# Residue Swaps in a Nanobody against a BrnT Family Toxin

The target is a BrnT family toxin from Sphingomonadaceae, and the binder is a nanobody. All structures and binding outcomes described here were computed; nothing was measured in the laboratory. Residues are numbered sequentially along each chain as shown.

Target sequence: MEIEFDPAKDEINRGKRHVPLAFGVEVFSDAEMLIVPTIRIEDEEQRYKAIGLIDGRLWTVIYVMREYRYRFISVRKSNGTEQRLYSGIAR

Starting nanobody sequence: QVQLAESGGGLVQPGGSLRLSCSASGGTGSIARMGWYRQAPGKQRELVASILSLYSGRTNYADSVKGRFTISRDNVEKRVYLEMNNLKPEDTAVYYCNALENPTNYWGQGTQVTVSS

Predicted complex (target, then binder):
């Protein structure tokens, strides 16, 4: 997989979430990672959430696909809804 | 659509070795991760090993197979291998190849591995 991101969004994510966007790659190492296709009304572009376990904590990567590249938009700790989705889905 | 073909399963004695192979076809080169899962009778499917297609080729192993199994990939071809050494009866299962091509996980048909005296 190849990743990309906007440097300005990476700076925001580092400030707000205390991790770089590139950290989101670690989510994809989780064998039980869950991908949820989501669409924001204002956006209309197909967005995805990848939800995965890193060192005992759930993280969510929000991204879009640009051909073969994963364009990371934000990387953050999973919220309650995302944690329930991860825990309640048989794989 | 990604299609996966496994080979290399069989019957071996405890302490023996097997090498599983899986080839992916029909994909576009956007496969993010390939790996092996297994399912024993009456149990849930579990991860055995996975490898990312990233520059580092990050690997992940189940604790029960660390030091005995090795996952590798062919950088030129869409193929993944699982070297299984020092096999134990508890390794008996159907082994499935898996490939992630966003947003879909694709699965092979499975190959039986049986470790028995």
């Amino acid at each position: 997989m190849e990743i990309e991101f906007d440097p300005a969004k990476d700076e925001i994510n580092r400030g707000k979430r205390h991790v770089p966007l590139a950290f989101g790659v670690e989510v994809f190492s989780d064998a039980e990672m869950l991908i949820v296709p989501t669409i924001r009304i204002e956006d209309e572009e197909q967005r995805y959430k990848a939800i995965g376990l890193i060192d005992g904590r759930l993280w969510t990567v929000i991204y879009v696909m640009r051909e073969y590249r994963y364009r990371f938009i934000s990387v953050r700790k999973s919220n309650g809804t995302e944690q329930r989705l991860y825990s309640g889905i048989a794989r | 659509q990604v299609q996966l073909a496994e080979s290399g399963g069989g019957l071996v004695q405890p302490g023996g070795s097997l090498r599983l192979s899986c080839s992916a076809s029909g994909g576009t080169g956007s496969i993010a991760r390939m790996g092996w899962y297994r399912q024993a009778p009456g149990k849930q499917r579990e991860l055995v090993a996975s490898i990312l297609s990233l520059y580092s080729g990050r690997t992940n192993y189940a604790d029960s197979v660390k030091g005995r199994f090795t996952i590798s990939r062919d950088n030129v071809e869409k193929r993944v291998y699982l070297e299984m050494n020092n096999l134990k009866p508890e390794d008996t299962a159907v082994y499935y190849c898996n490939a992630l091509e966003n947003p879909t996980n694709y699965w092979g048909q499975g190959t039986q591995v049986t470790v028995s005296s």

Round 1. The first round paired S30G, in CDR1, with E101Q, in CDR3. The outcome of the pair for engagement of the target was a large predicted improvement over the starting design. Ser30 had packed against the target's Tyr68, whereas Gly30 made a hydrogen bond from its own backbone to the target's Tyr70. Neither Glu101 nor Gln101 held a steady target contact. Nearby, the binder's Ile31 and Ser53 each gained a backbone-to-backbone hydrogen bond with target Met1. The absence of a side chain at position 30 may have helped the loop sit close, but the swaps were made together and the gain cannot be assigned to either. Both were carried forward, and this design became the current lead.

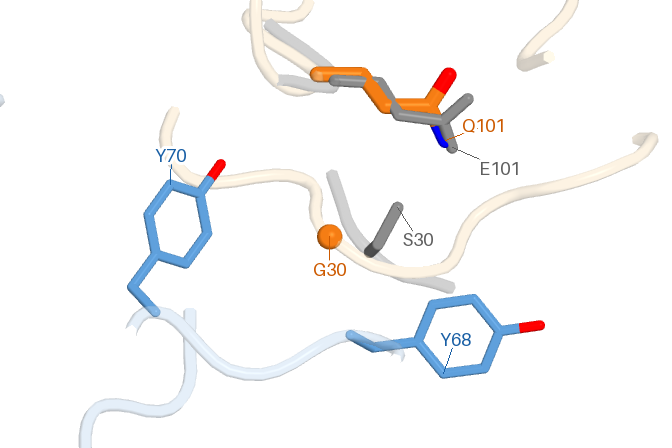
S30G and E101Q, with the old side chains in gray, the new ones in orange, and the target's Tyr68 and Tyr70 in blue. Only one of the repeated predictions is pictured each time, with dashes for its possible hydrogen bonds; the discussion ignores those that don't recur across predictions.

Round 2. Here S53L, in CDR2, was combined with N102Q, in CDR3. Together they were expected to weaken binding relative to the current lead, which was kept. Ser53 had packed on target Met1 and bonded to it backbone to backbone; Leu53 merely grazed Glu2 of the target. Asn102 had used its side chain to hydrogen-bond target Tyr63. Gln102 lost that bond, although it still packed among Tyr48, Tyr63, Met65 and Tyr70 and kept its backbone bond to Tyr70. The lost polar contacts probably outweighed the new packing, but the share owed to each swap is unknown.

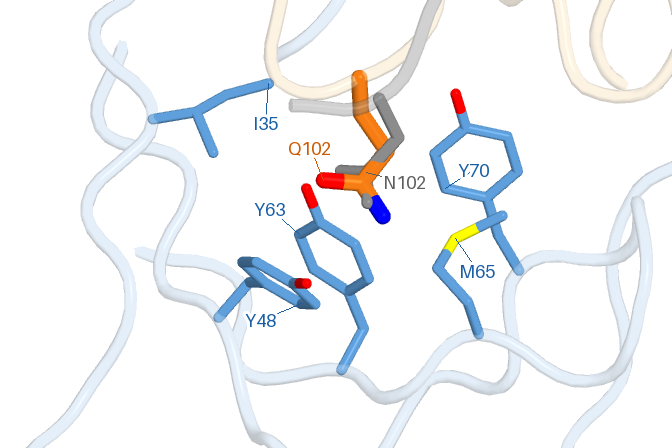
N102Q, shown with the target's Ile35, Tyr48, Tyr63, Met65 and Tyr70.

Round 3. Two swaps were made to the binder: S53T in CDR2 and N102W in CDR3. The predicted outcome for binding was a large decline, and the current lead stayed in place. The model did not settle on a dependable arrangement for this variant, so its new contacts could not be read. What was at stake was clear from the lead: Ser53's contacts with target Met1, and Asn102's hydrogen bond to target Tyr63. Tryptophan is far larger than asparagine, and its bulk may have been hard to fit among the target's aromatic residues.

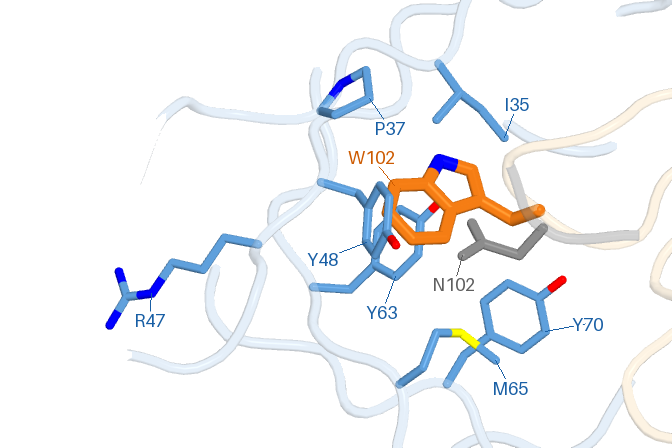
N102W laid onto the earlier design's pose, near the target's Ile35, Pro37, Arg47, Tyr48, Tyr63, Met65 and Tyr70.

Round 4. This round joined S50D to S53T, both in CDR2. The outcome of the two swaps for engagement of the target was a predicted loss, and neither was kept. Ser50 had made only slight contact with target Ser29, and Asp50 made no steady contact at all. Thr53 gave up Ser53's backbone bond and packing with target Met1, leaving a glancing touch on Glu2. The binder's Leu54 also shifted, losing Val25 but reaching target Glu2, Ile3 and Phe28. Those new contacts evidently did not compensate in the model, though the fault cannot be pinned on one swap.

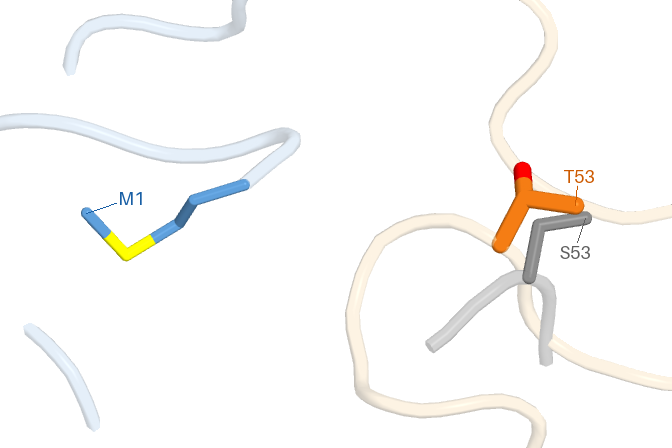
S53T, shown with the target's Met1.

Round 5. A single swap, L52N, was made in CDR2. It was expected to weaken binding greatly, so the current lead was unchanged. Leu52 had packed on the target's Phe28 and Ser29. Asparagine is polar and offers less nonpolar surface to an aromatic neighbor such as Phe28. With no trustworthy pose for the variant, however, the contacts cannot show how much that difference mattered.

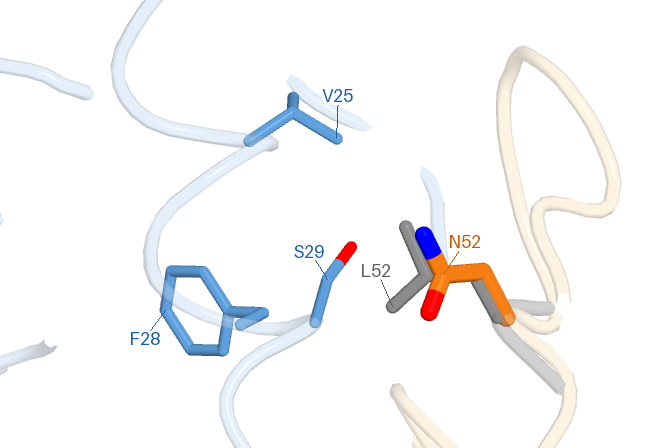
L52N laid onto the earlier design's pose, near the target's Val25, Phe28 and Ser29.

Round 6. One swap was made to the binder: N102H, in CDR3. The predicted outcome for binding was essentially no change, and the current lead kept Asn102. His102 preserved both the side-chain hydrogen bond to target Tyr63 and the backbone bond to target Tyr70. It also packed on Tyr48 as well as Tyr63, Met65 and Tyr70, while the neighboring Pro103 of the binder lost its own packing on Tyr48. Histidine, being both aromatic and able to hydrogen-bond, seems a fair substitute for asparagine here.

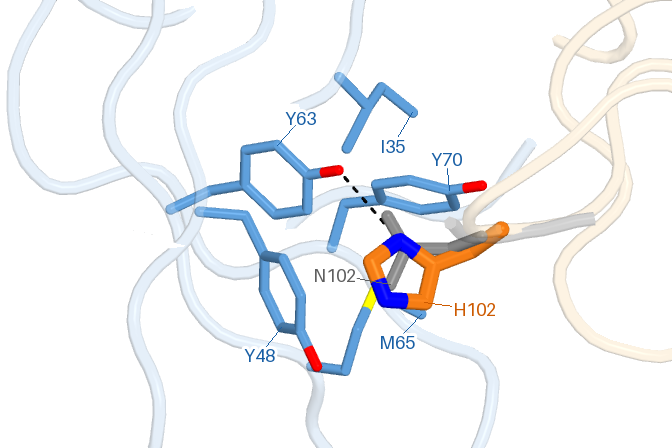
N102H, shown with the target's Ile35, Tyr48, Tyr63, Met65 and Tyr70.

Round 7. The swap G30V returned to CDR1, at a position already changed in the current lead. The outcome of G30V for engagement of the target was a predicted loss, and Gly30 was retained. Val30 packed on the target's Glu2, Tyr68 and Tyr70, but the backbone hydrogen bond from position 30 to Tyr70 disappeared. So did Ile31's backbone bond with target Met1 and Leu54's packing on that residue. More side-chain contact therefore did not mean a better prediction; the added bulk probably disturbed the loop's backbone contacts.

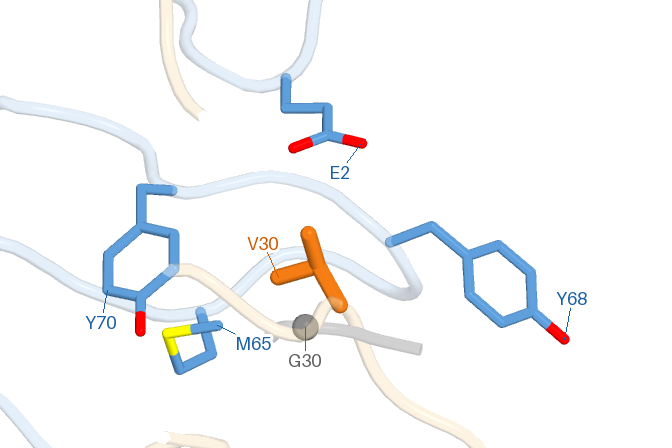
G30V, shown with the target's Glu2, Met65, Tyr68 and Tyr70.

Round 8. Two CDR1 swaps, G29S and R33Q, were tried together. They were expected to weaken binding severely, and the current lead remained. Gly29 had only skimmed target Tyr68, but Arg33 had reached the backbone of target Phe28 and Asp30 with side-chain hydrogen bonds. Glutamine is shorter than arginine and carries no charge, so it may not have replaced those bonds. The variant's pose was too uncertain to confirm this, and G29S may have contributed.

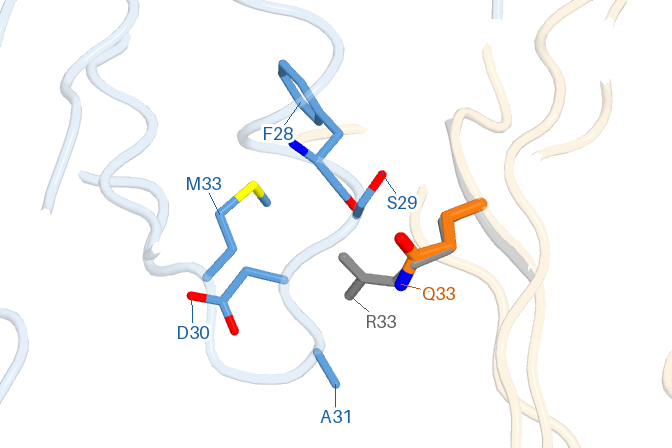
R33Q laid onto the earlier design's pose, near the target's Phe28, Ser29, Asp30, Ala31 and Met33.

Round 9. Two swaps were made to the binder: L52S in CDR2 and N102G in CDR3. The predicted outcome for binding was a large decline, with nothing carried forward. Leu52 had supplied packing on target Phe28 and Ser29, and Asn102 a side-chain bond to target Tyr63 plus packing around it. Glycine has no side chain with which to keep the latter contacts, a likely part of the cost. No reliable interface emerged for the variant, and the two effects cannot be separated.

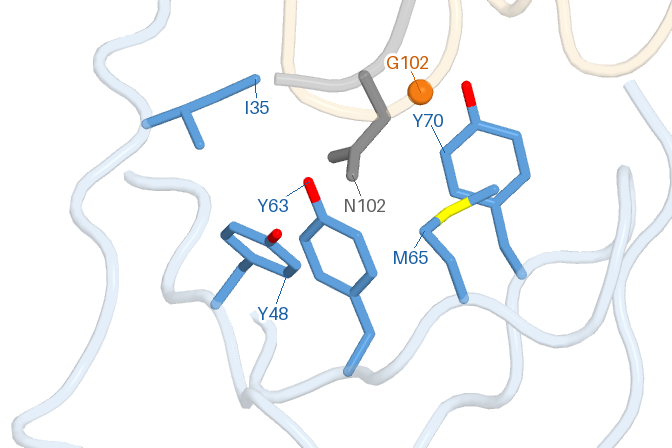
N102G, shown with the target's Ile35, Tyr48, Tyr63, Met65 and Tyr70.

Round 10. This round combined L52N, in CDR2, with N102H, in CDR3, each already tried alone. The outcome of the combination for engagement of the target was a predicted improvement. Asn52 exchanged Leu52's packing for side-chain hydrogen bonds to Ser29 and to the backbone of Val25 on the target. His102 kept its bonds to target Tyr63 and Tyr70 and added packing on Tyr48. Some contacts with target Met1 were lost. L52N alone had been predicted far worse and N102H alone about level, so the benefit belonged to the pair; the contacts do not explain why the two depended on each other. Both swaps were carried forward into a new current lead.

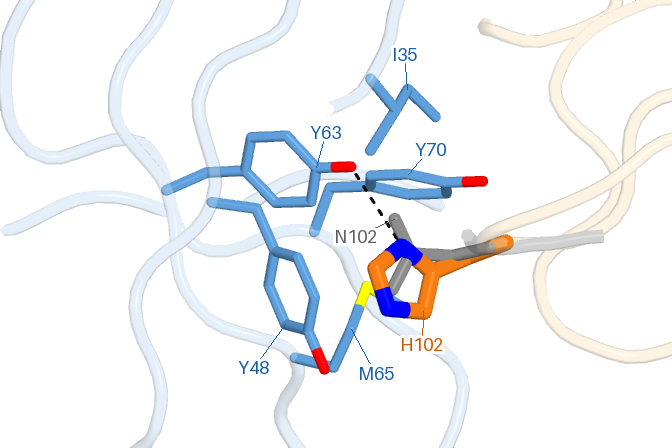
N102H in the presence of L52N, shown with the target's Ile35, Tyr48, Tyr63, Met65 and Tyr70.

Round 11. Adjacent CDR1 swaps, G29S and G30L, were introduced together. They were expected to weaken binding by a wide margin, and the current lead was kept. Gly29 had touched target Tyr68 only lightly. Gly30 had formed backbone hydrogen bonds with both Tyr68 and Tyr70 of the target. Leucine's bulk probably suited this spot poorly, as valine's had, but the model gave no firm placement and the part played by Ser29 is unresolved.

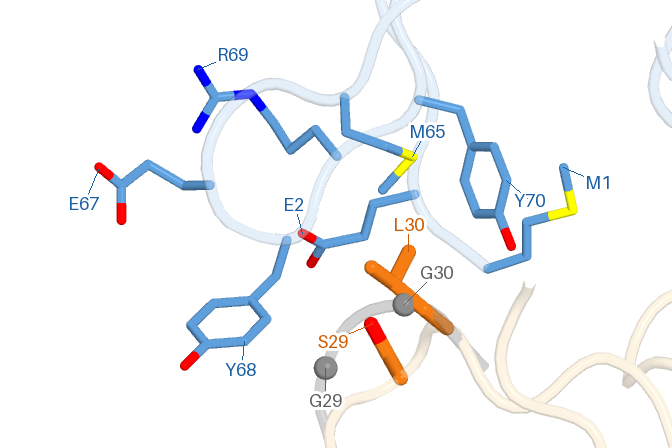
G29S and G30L, shown with the target's Met1, Glu2, Met65, Glu67, Tyr68, Arg69 and Tyr70.

Round 12. Two swaps were made to the binder: R33Y in CDR1 and R58G in CDR2. The predicted outcome for binding was a large decline, and both arginines stayed. Arg33 had hydrogen-bonded the backbone of target Phe28 and Asp30, while Arg58 had formed a salt bridge with target Glu26; both also packed on Ser29. Neither tyrosine nor glycine carries a positive charge, so the salt bridge at least could not have survived. How much each swap cost is unknown.

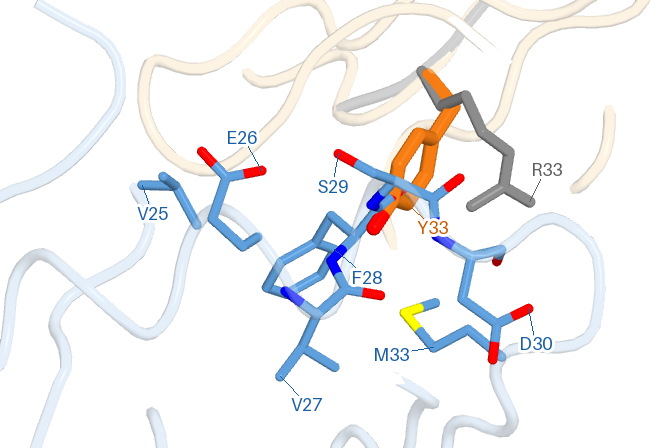
R33Y laid onto the earlier design's pose, near the target's Val25, Glu26, Val27, Phe28, Ser29, Asp30 and Met33.

Round 13. S53R, in CDR2, was paired with L100Y, in CDR3. The outcome of the pair for engagement of the target was a large predicted loss, and the current lead stood. Ser53 now only brushed target Glu2, while Leu100 packed on target Met33. Tyrosine is larger and more polar than leucine, which may have spoiled that nonpolar contact. The modelled pose was not dependable, and the effect of Arg53 was not isolated.

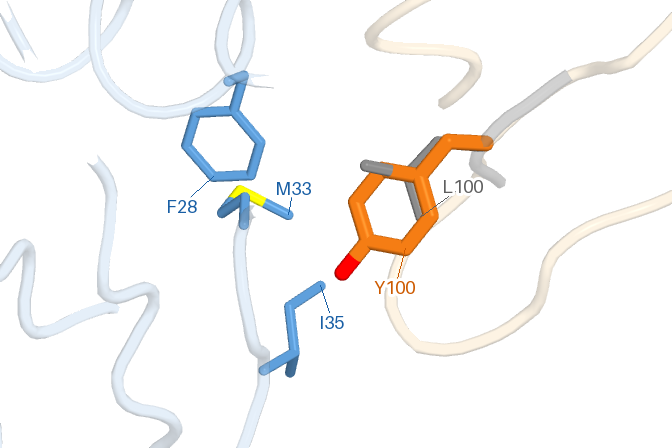
L100Y laid onto the earlier design's pose, near the target's Phe28, Met33 and Ile35.

Round 14. Two CDR2 swaps, N52Q and S56M, came next. They were expected to weaken binding strongly, leaving the current lead as it was. Asn52 had bonded to target Ser29 and the backbone of Val25, and Ser56 to target Glu26. Methionine's nonpolar side chain cannot replace serine's hydrogen bond to an acidic residue, a plausible part of the loss. Glutamine keeps the amide but is longer; whether that length mattered cannot be told from an unsettled pose.

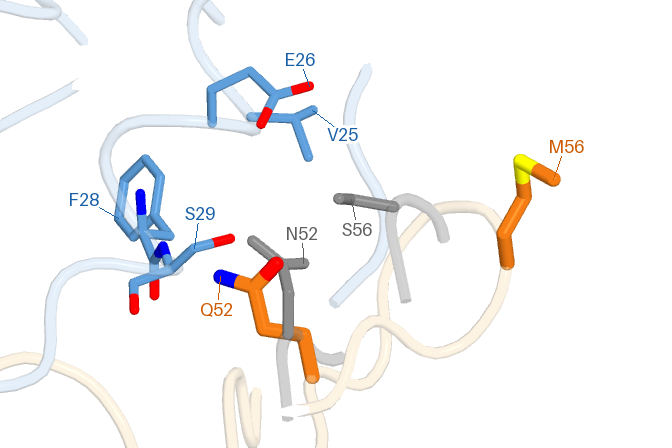
N52Q and S56M, shown with the target's Val25, Glu26, Phe28 and Ser29.

Round 15. Two swaps were made to the binder: S53T in CDR2 and H102N in CDR3. The predicted outcome for binding was a large decline, so His102 was retained. It had packed on the target's Tyr48, Tyr63, Met65 and Tyr70 and hydrogen-bonded Tyr63. H102N recreated the pairing of Asn52 with Asn102 that had fared badly in round 5, which fits the result. Thr53 was also present, however, and no clear pose was available to divide the blame.

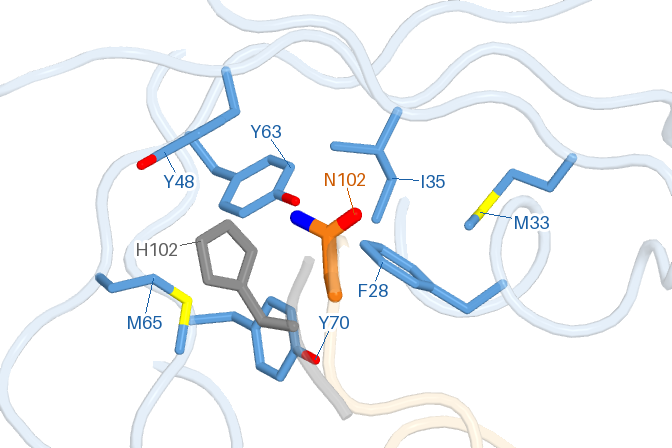
H102N laid onto the earlier design's pose, near the target's Phe28, Met33, Ile35, Tyr48, Tyr63, Met65 and Tyr70.

Round 16. L54I, in CDR2, was combined with H102A, in CDR3. The outcome of these swaps for engagement of the target was a large predicted loss, and neither was adopted. Leu54 had packed on target Ile3, Val25, Phe28 and Tyr70. Isoleucine is equally nonpolar but differently shaped. Alanine lacks both the aromatic ring and the hydrogen-bonding group of His102, so losing the contact with target Tyr63 was probably costly. The contribution of L54I remains open.

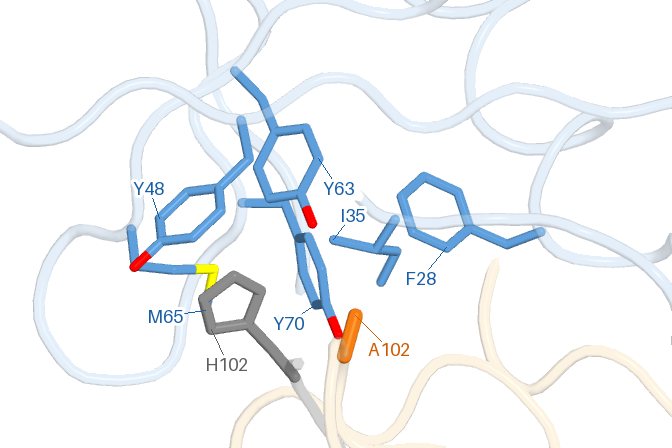
H102A laid onto the earlier design's pose, near the target's Phe28, Ile35, Tyr48, Tyr63, Met65 and Tyr70.

Round 17. A single CDR2 swap, S53M, was made. It was expected to improve binding, and Met53 was carried forward into a new current lead. Ser53 had scarcely met target Glu2, and Met53 held no steady target contact at all. Elsewhere, the binder's Tyr55 gained a side-chain hydrogen bond to the backbone of target Ala22, while Gly30 lost its backbone bond with target Tyr68. The benefit may have been indirect, but these contacts do not establish its cause.

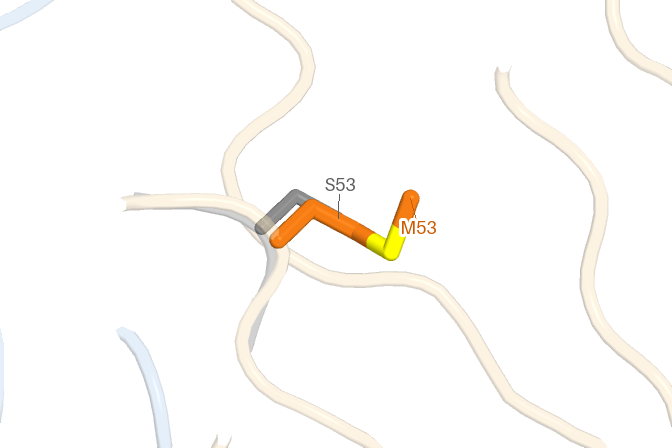
S53M, with no target residue close enough to be drawn.

Round 18. Two swaps were made to the binder: G29S in CDR1 and L100Q in CDR3. The predicted outcome for binding was a large decline, and the current lead was unchanged. Leu100 had packed on target Met33 and Ile35, whereas Gly29 had made only light contact with Tyr68. Glutamine's polar side chain is a poor match for two nonpolar neighbors, which probably contributed. The variant's own contacts could not be resolved, nor could the effect of Ser29.

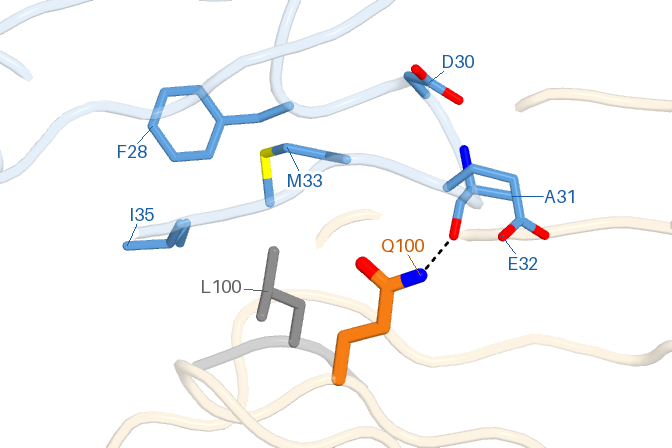
L100Q, shown with the target's Phe28, Asp30, Ala31, Glu32, Met33 and Ile35.

The overall best was the design from round 17, carrying S30G, L52N, S53M, E101Q and N102H. It was predicted to bind far better than the starting design.

Final nanobody sequence: QVQLAESGGGLVQPGGSLRLSCSASGGTGGIARMGWYRQAPGKQRELVASINMLYSGRTNYADSVKGRFTISRDNVEKRVYLEMNNLKPEDTAVYYCNALQHPTNYWGQGTQVTVSS

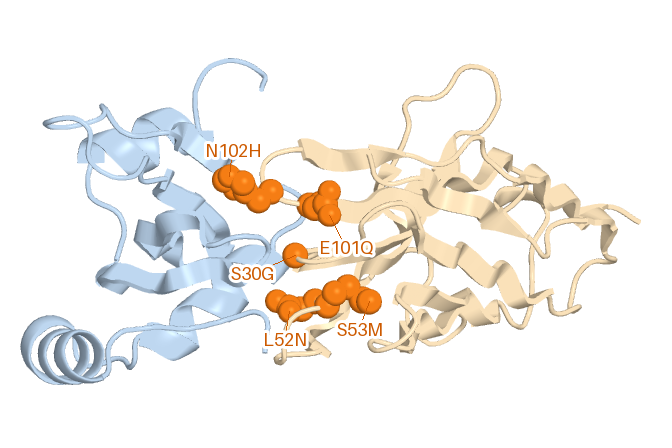
The whole final complex, with the target in pale blue, the binder in pale orange, and the side chains that differ from the start as orange spheres.

What this target wants from a binder

The predictions favor glycine at position 30, where a backbone bond reaches target Tyr70; valine alone was worse there. They favor keeping Arg33 for the backbone of Phe28 and Asp30, and Arg58 for the target's acidic residues, though replacements were tried only alongside other swaps. Leu54 and Leu100 supply nonpolar packing, the first on Ile3, Val25, Phe28 and Tyr70, the second on Met33 and Ile35; their replacements, too, were never tested alone.

Position 102 calls for a side chain that can both hydrogen-bond Tyr63 and pack among its aromatic neighbors. Histidine did this best beside Asn52, and the two should be treated as a unit, since Asn52 beside Asn102 was predicted to be poor. Methionine at position 53 is favored for reasons the contacts leave unclear. The things to avoid are bulk at position 30, loss of the hydrogen-bonding group at position 102, and, more tentatively, polar replacements for Leu100 or uncharged ones for the two arginines.